# Changing a minibinder against an Asp23/Gls24 protein

The target is an Asp23/Gls24 family envelope stress response protein.

Target sequence: MSGSIHITEAALASLIGLTAHEIPGVVGMAPANLKEGLSRVLGRANASDGVVIGKDNGKFTADLYIVAAYGVSIPTVARNITDRVEHVVRTQAGIELAATRVHAVGVQRV

Starting binder: SLSKKDERKIKKDLAKAYVKMEKKNKGKEFSDKERLELLNEAIDIMAKYGVDEEDLKKLKDLVEKNPEKRKKAVLFVKNMTSLYLFYLEEKNQ

Predicted starting complex, target first:
Amino acid sequence: MSGSIHITEAALASLIGLTAHEIPGVVGMAPANLKEGLSRVLGRANASDGVVIGKDNGKFTADLYIVAAYGVSIPTVARNITDRVEHVVRTQAGIELAATRVHAVGVQRV
Amino acid sequence: SLSKKDERKIKKDLAKAYVKMEKKNKGKEFSDKERLELLNEAIDIMAKYGVDEEDLKKLKDLVEKNPEKRKKAVLFVKNMTSLYLFYLEEKNQ
């Protein structure tokens, strides 16, 4: 990374959400709030759904709300998500996340 | 626009409605009639707190006309219940 790069929270959330979808054992993202949930049921979901970007001492944090596949190790999936997300965000956005937290809010048979 | 406090109250009330129905049903899968009942209550809750009227009209129309889509819509209520329970857990840490 060279020079200064500015990324919007929306772009960062989309990068993280797309990355999380790649992880084996993730069925999809769960809505992170009421607006996302309502939009999903009405057929208007987008790539940033289920990702909440925050700040801690000027550094970005990420909270991911996922639906895990039935029968997977949820702790293992969560670790794989955090490892991959932190790597992708560092290498593709030049950002060191202060925290990455995965919340398994549902389980679904695939 | 909807405040964080009002959104939390909506999620709390949705969670109460969902848990009440789940207990009444002893954890068994909801019937289409039970799904519609829960969804009508959910719509009333959201309307009470000023959630976008046009979205609520679309939701109401969708679930009334399409029994096959009620299961997906109930998942919305279940997801909001999970978010509220997660909030309570986080607050206690």
């Amino acid at each position: 990374m060279s020079g200064s790069i500015h990324i919007t929270e929306a772009a960062l959330a989309s990068l993280i959400g797309l990355t999380a979808h790649e992880i084996p054992g993730v069925v999809g993202m769960a809505p992170a709030n009421l607006k996302e949930g309502l939009s999903r049921v009405l057929g208007r979901a987008n790539a940033s759904d289920g990702v909440v970007i925050g700040k801690d001492n000027g550094k970005f944090t990420a909270d991911l709300y996922i639906v895990a596949a039935y029968g997977v190790s949820i702790p293992t999936v969560a670790r794989n998500i955090t490892d991959r997300v932190e790597h992708v965000v560092r290498t593709q956005a030049g950002i060191e996340l202060a925290a990455t937290r995965v919340h398994a809010v549902g389980v679904q048979r695939v | 626009s909807l405040s964080k406090k009002d959104e939390r109250k909506i999620k709390k009330d949705l969670a109460k409605a969902y848990v009440k129905m789940e207990k009444k049903n002893k954890g068994k899968e909801f019937s289409d009639k039970e799904r519609l009942e829960l969804l009508n209550e959910a719509i009333d809750i959201m309307a009470k707190y000023g959630v976008d009227e046009e979205d609520l009209k679309k939701l109401k129309d969708l679930v009334e006309k399409n029994p096959e889509k009620r299961k997906k819509a109930v998942l919305f209520v279940k997801n909001m219940t999970s978010l509220y329970l997660f909030y309570l857990e986080e607050k206690n840490q």

All structures and binding outcomes here are computed, not measured.

## Binder helices 4 and 3

Problem. Binder Phe76, in helix 4, rests against target Leu34, Gly37 and Leu38. Is Phe76→Trp favourable or unfavourable for binding?

Solution. Unfavourable, by prediction. No reliable complex emerges, perhaps because the larger ring does not fit this hydrophobic patch.

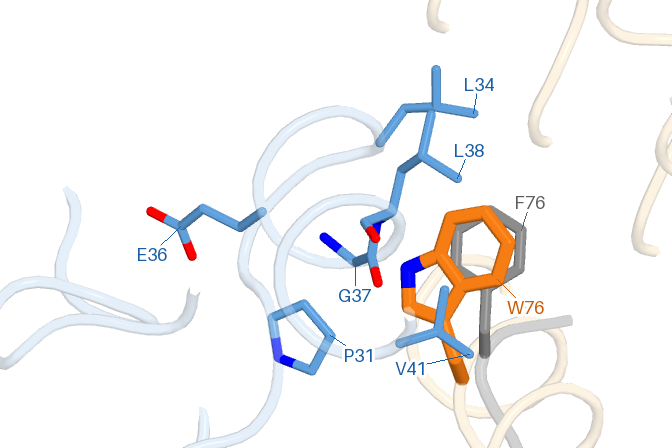
Phe76→Trp, overlaid on the parent's pose near target Leu34, Gly37 and Leu38, with the old side chain gray, the new orange and target residues blue. In every panel, a dashed line is a polar contact in that particular model; the text counts only contacts that most of the models share.

Problem. In helix 4, Ser82 hydrogen-bonds to the backbone of target Val105, and Phe86 contacts target Tyr65 and His103. Does Ser82→Ala + Phe86→Gln weaken or strengthen the association?

Solution. It strengthens the predicted association and becomes the parent sequence, the best so far, on which later steps build. Gln86 touches and hydrogen-bonds to His103, Ala82 only grazes Val105, and binder Leu83 loses target Asn33. An amide may suit the polar histidine, but neither change is tested alone.

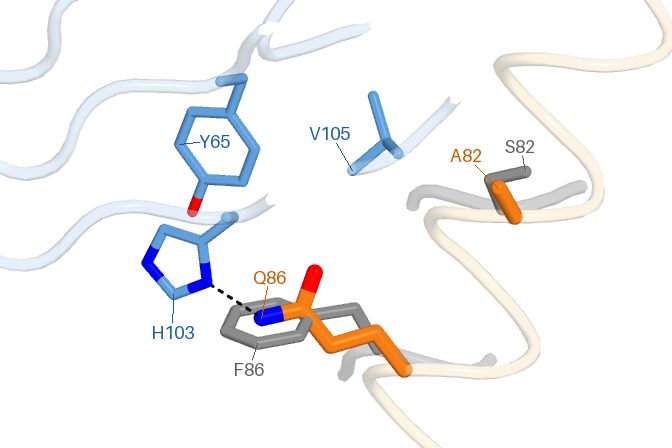
Ser82→Ala + Phe86→Gln beside target Tyr65, His103 and Val105.

Problem. Lys58, in helix 3, lies near the similarly charged target Arg44. Does Lys58→Arg help or hurt?

Solution. Neither, in the model, so the parent stays. Arg58 leaves the same two positive charges close together.

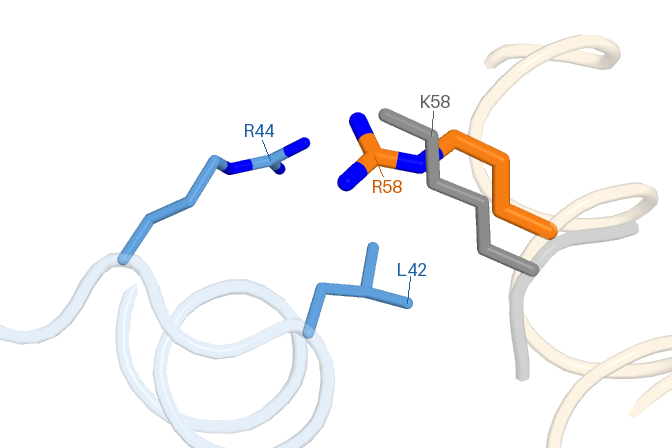
Lys58→Arg near target Leu42 and Arg44.

Problem. Leu59, in helix 3, contacts target Val41. Is it true that Leu59→Val would impair recognition?

Solution. Not true; predicted recognition stays steady, and the parent is kept. Val59 touches Val41 and Leu42, while binder Met46 gains target Leu38 and Ala82 gains target Val105. A smaller hydrophobic residue seems adequate.

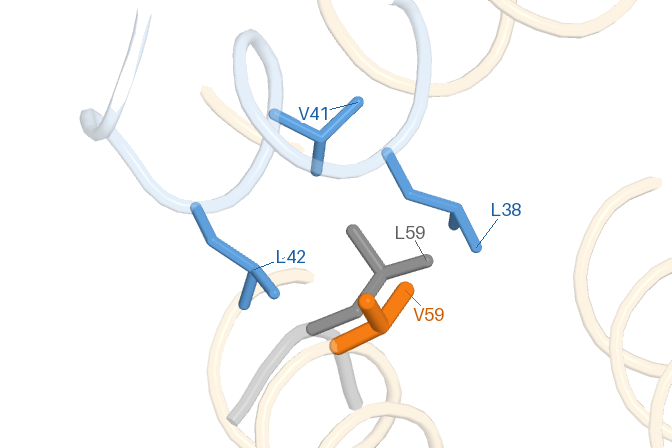
Leu59→Val beside target Leu38, Val41 and Leu42.

## Around the target's Leu34 and its neighbours

Problem. Leu14, in helix 1, only brushes target Leu34. What is the expected effect of Leu14→Thr?

Solution. It is expected to diminish binding. Thr14 makes no lasting contact, and binder Lys72, Phe76 and Met80 lose their packing against target Arg40, Leu34 and Asn33, respectively. Leu14 may help position helix 4.

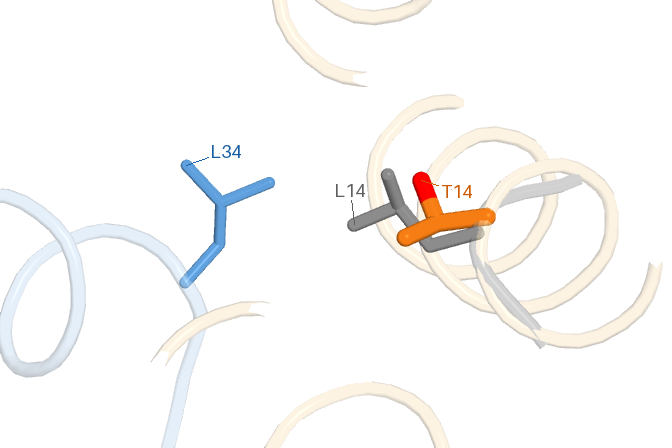
Leu14→Thr near target Leu34.

Problem. Leu83, in helix 4, lies against target Ala32 and Tyr65. Does Leu83→Gly undermine what the parent does well?

Solution. Yes, predicted binding falls sharply, with no dependable pose. Glycine removes the hydrophobic side chain and probably loosens the helix.

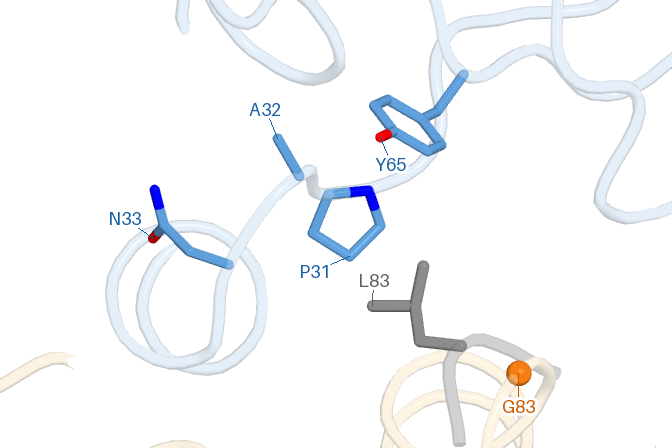
Leu83→Gly beside target Ala32, Asn33 and Tyr65.

Problem. Met46, in helix 2, hardly reaches target Leu34. State whether Met46→Trp is favourable or unfavourable.

Solution. Strongly unfavourable in the prediction, which finds no convincing complex. So marginal a contact does not explain this; the bulky ring may disturb the binder's own packing.

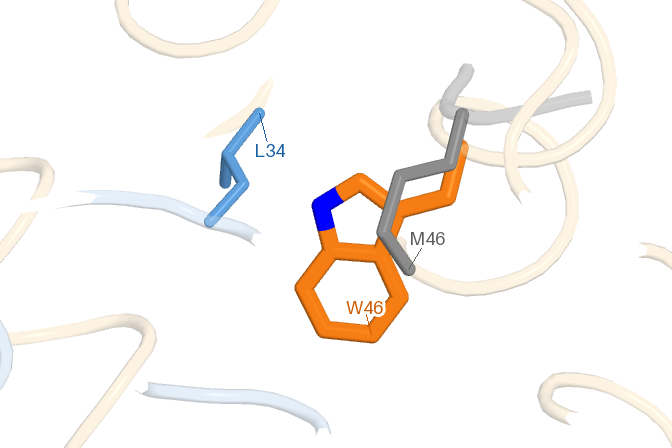
Met46→Trp near target Leu34.

Problem. Leu59 contacts target Val41, which Ala73, in helix 4, just skims. Does Leu59→His + Ala73→Asp weaken or strengthen the association?

Solution. It greatly weakens the modelled association, leaving the pose uncertain. Polar or charged groups probably suit this hydrophobic surface poorly, though either change could be responsible.

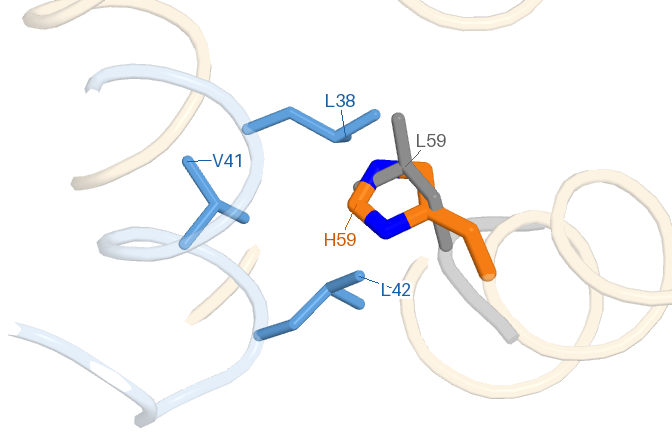
Leu59→His, overlaid on the parent's pose beside target Leu38, Val41 and Leu42.

Problem. Asp55, in helix 3, touches target Leu42 and forms a salt bridge with target Arg44. Does Asp55→Tyr help or hurt?

Solution. It is predicted to hurt. Tyr55 still touches Leu42, and binder Met46 gains target Leu38, but the salt bridge disappears. The extra packing apparently cannot replace the charge pair.

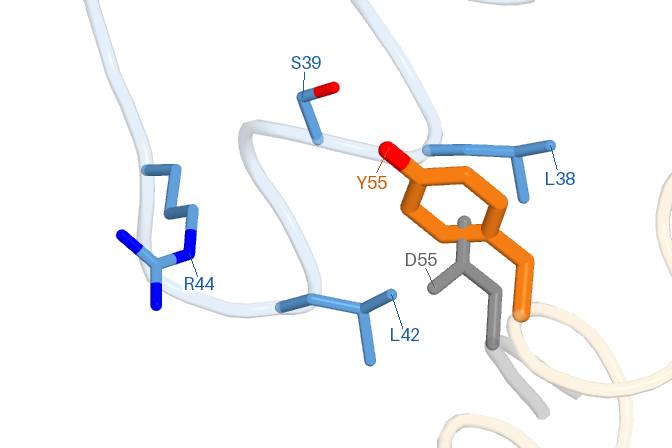
Asp55→Tyr beside target Leu42 and Arg44.

Problem. Glu7, in helix 1, rests on target Leu34 and hydrogen-bonds to its backbone. Phe76 covers target Leu34, Gly37, Leu38 and Val41. Would Glu7→Lys + Phe76→Gly impair recognition?

Solution. Yes, predicted recognition is severely impaired, and no trustworthy pose remains. Lysine's side chain cannot accept the hydrogen bond, and glycine leaves the patch uncovered. Their separate costs are unknown.

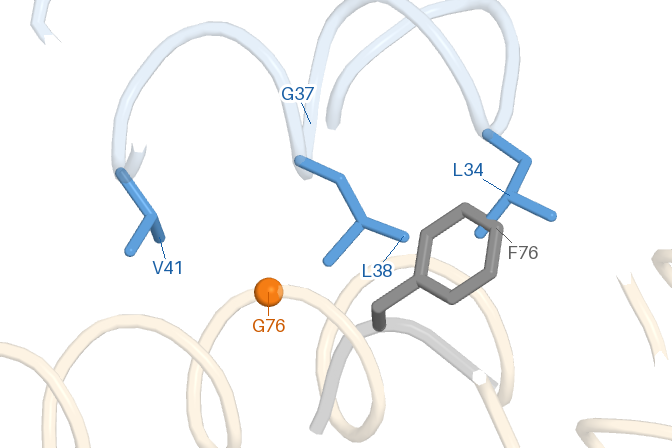
Phe76→Gly beside target Leu34, Gly37, Leu38 and Val41.

## Around the target's Pro31

Problem. Asn79, in helix 4, contacts target Pro31. What effect is expected from Asn79→Tyr?

Solution. It is expected to enhance binding greatly, and this variant becomes the parent sequence. Tyr79 keeps Pro31 and reaches Val67 on a target strand, while binder Ala82 settles against target Val105. The aromatic ring likely bridges nonpolar surfaces too far apart for asparagine.

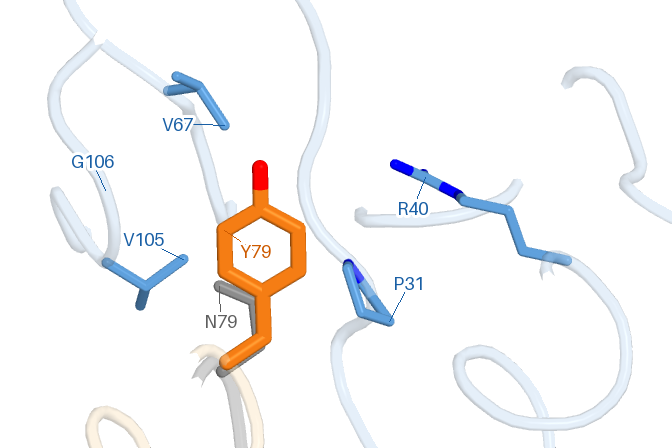
Asn79→Tyr among target Pro31, Val67 and Val105.

Problem. Lys72, in helix 4, lies along target Arg40 and hydrogen-bonds to its backbone. Tyr79 spans target Pro31 and Val67. Does Lys72→Glu + Tyr79→Leu undermine the parent's interface?

Solution. Yes, badly, according to the model. Glu72 loses Arg40 and only grazes target Val41, while Leu79 keeps Pro31 but not Val67. Binder Leu62 gains target Leu42, and binder Lys69 hydrogen-bonds to the Val41 backbone, apparently without compensating. Either change could drive the decline.

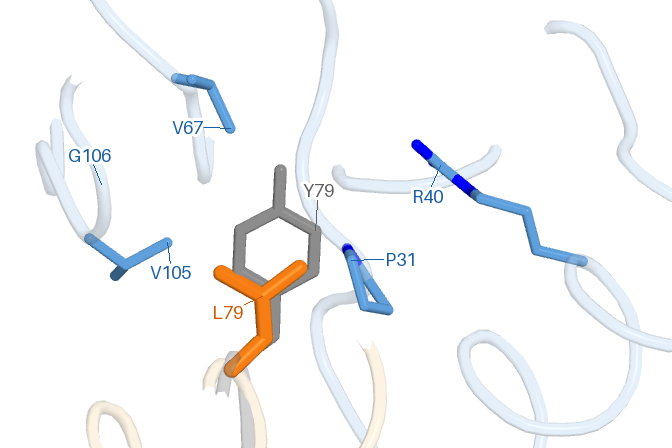
Tyr79→Leu near target Pro31, Arg40 and Val67.

Problem. With Glu7 bonded to the backbone of target Leu34, and Tyr79 on target Pro31 and Val67, is Glu7→Asn + Tyr79→Leu favourable or unfavourable?

Solution. Very unfavourable for predicted binding. The shorter Asn7 loses the hydrogen bond and scarcely meets Leu34. Leu79 touches Pro31 and target Val105 but again misses Val67. That shared loss suggests the ring matters, although Tyr79→Leu is never tested alone.

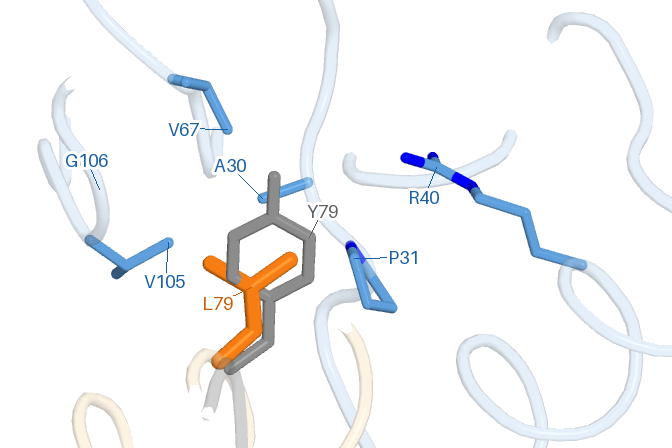
Tyr79→Leu among target Pro31, Val67 and Val105.

## Binder helix 3 and its surroundings

Problem. Leu62, in helix 3, makes only glancing contact with target Val41. Does Leu62→Lys weaken or strengthen the association?

Solution. The prediction shows neither, so the parent stands. Lys62 lies against target Leu42, perhaps through its hydrocarbon stem. Binder Leu59 gains Val41 while Lys72 loses its packing on target Arg40, and these shifts may cancel.

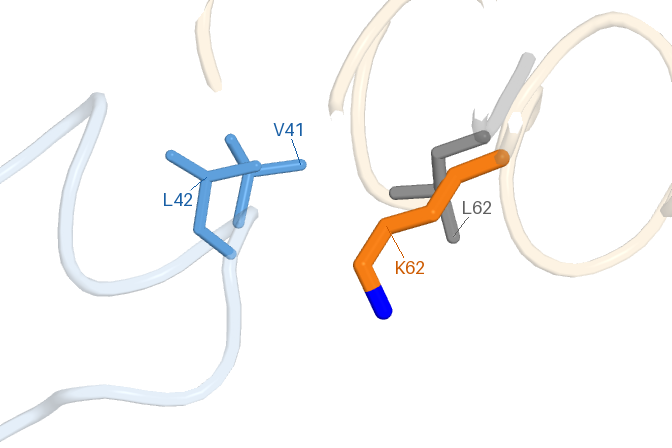
Leu62→Lys beside target Val41 and Leu42.

Problem. Leu14 brushes target Leu34, and in the current parent Leu59 only skims target Leu38, Val41 and Leu42. Does Leu14→Asn + Leu59→Gln help or hurt?

Solution. It hurts predicted binding heavily, and no credible pose is found. Both leucines may support the fold, which would fit the earlier results for Thr14 and Val59, but this pair cannot separate their roles.

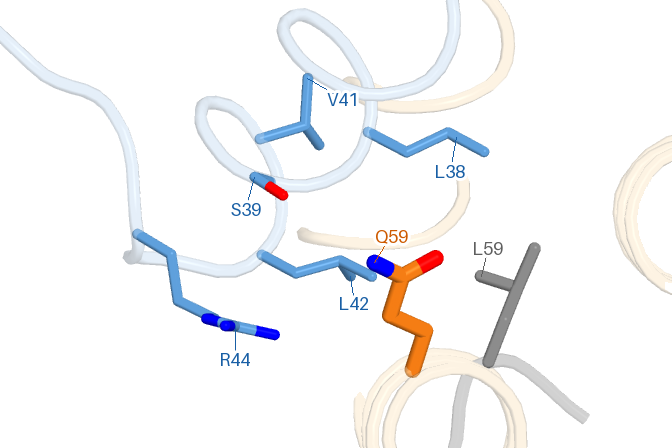
Leu59→Gln near target Leu38, Val41 and Leu42.

Problem. Lys26, in a binder loop, has no persistent target contact. Is it true that Lys26→Arg would impair recognition?

Solution. Not true; computed recognition is about the same, and the parent is retained. Arg26 preserves the charge and likewise makes no lasting contact.

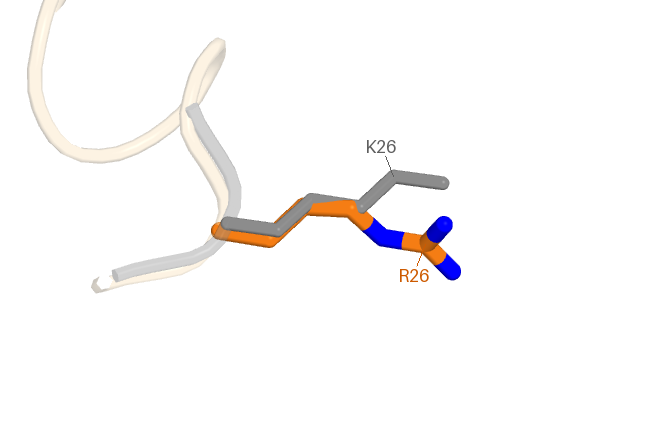
Lys26→Arg, with no target residue close enough to draw.

## The whole interface

The best design carries Asn79→Tyr + Ser82→Ala + Phe86→Gln. Its interface is confidently modelled, and its predicted binding is far better than the starting binder's.

Final sequence: SLSKKDERKIKKDLAKAYVKMEKKNKGKEFSDKERLELLNEAIDIMAKYGVDEEDLKKLKDLVEKNPEKRKKAVLFVKYMTALYLQYLEEKNQ

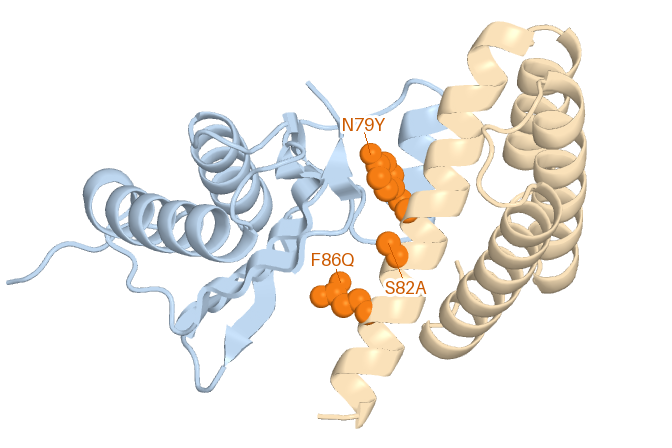
The final complex, with the target pale blue, the binder pale orange and the changed side chains as orange spheres.

The predictions favor a largely hydrophobic face on binder helix 4. Phe76 covers target Leu34, Gly37, Leu38 and Val41; Met80 meets Pro31, Asn33 and Leu34; and Leu83 meets Ala32 and Tyr65. Tyrosine at 79, bridging target Pro31 and Val67, gives the clearest single gain. Small Ala82 against target Val105 and polar Gln86 against His103 are favored as a pair.

Around this face, the predictions favor keeping the salt bridge from Asp55 to target Arg44. Glu7 and Lys72, which bond to the target backbone at Leu34 and Arg40, also look worth keeping, though each is changed only alongside another residue. Binder position 59 accepts leucine or valine, and positions 26, 58 and 62 tolerate the changes tried.

The predictions argue against tryptophan at binder positions 46 or 76, glycine at 83 and a polar residue at 14. With less certainty, since the evidence comes from paired changes, they also discourage glycine at 76, leucine at 79 and polar or charged residues at 59 and 73.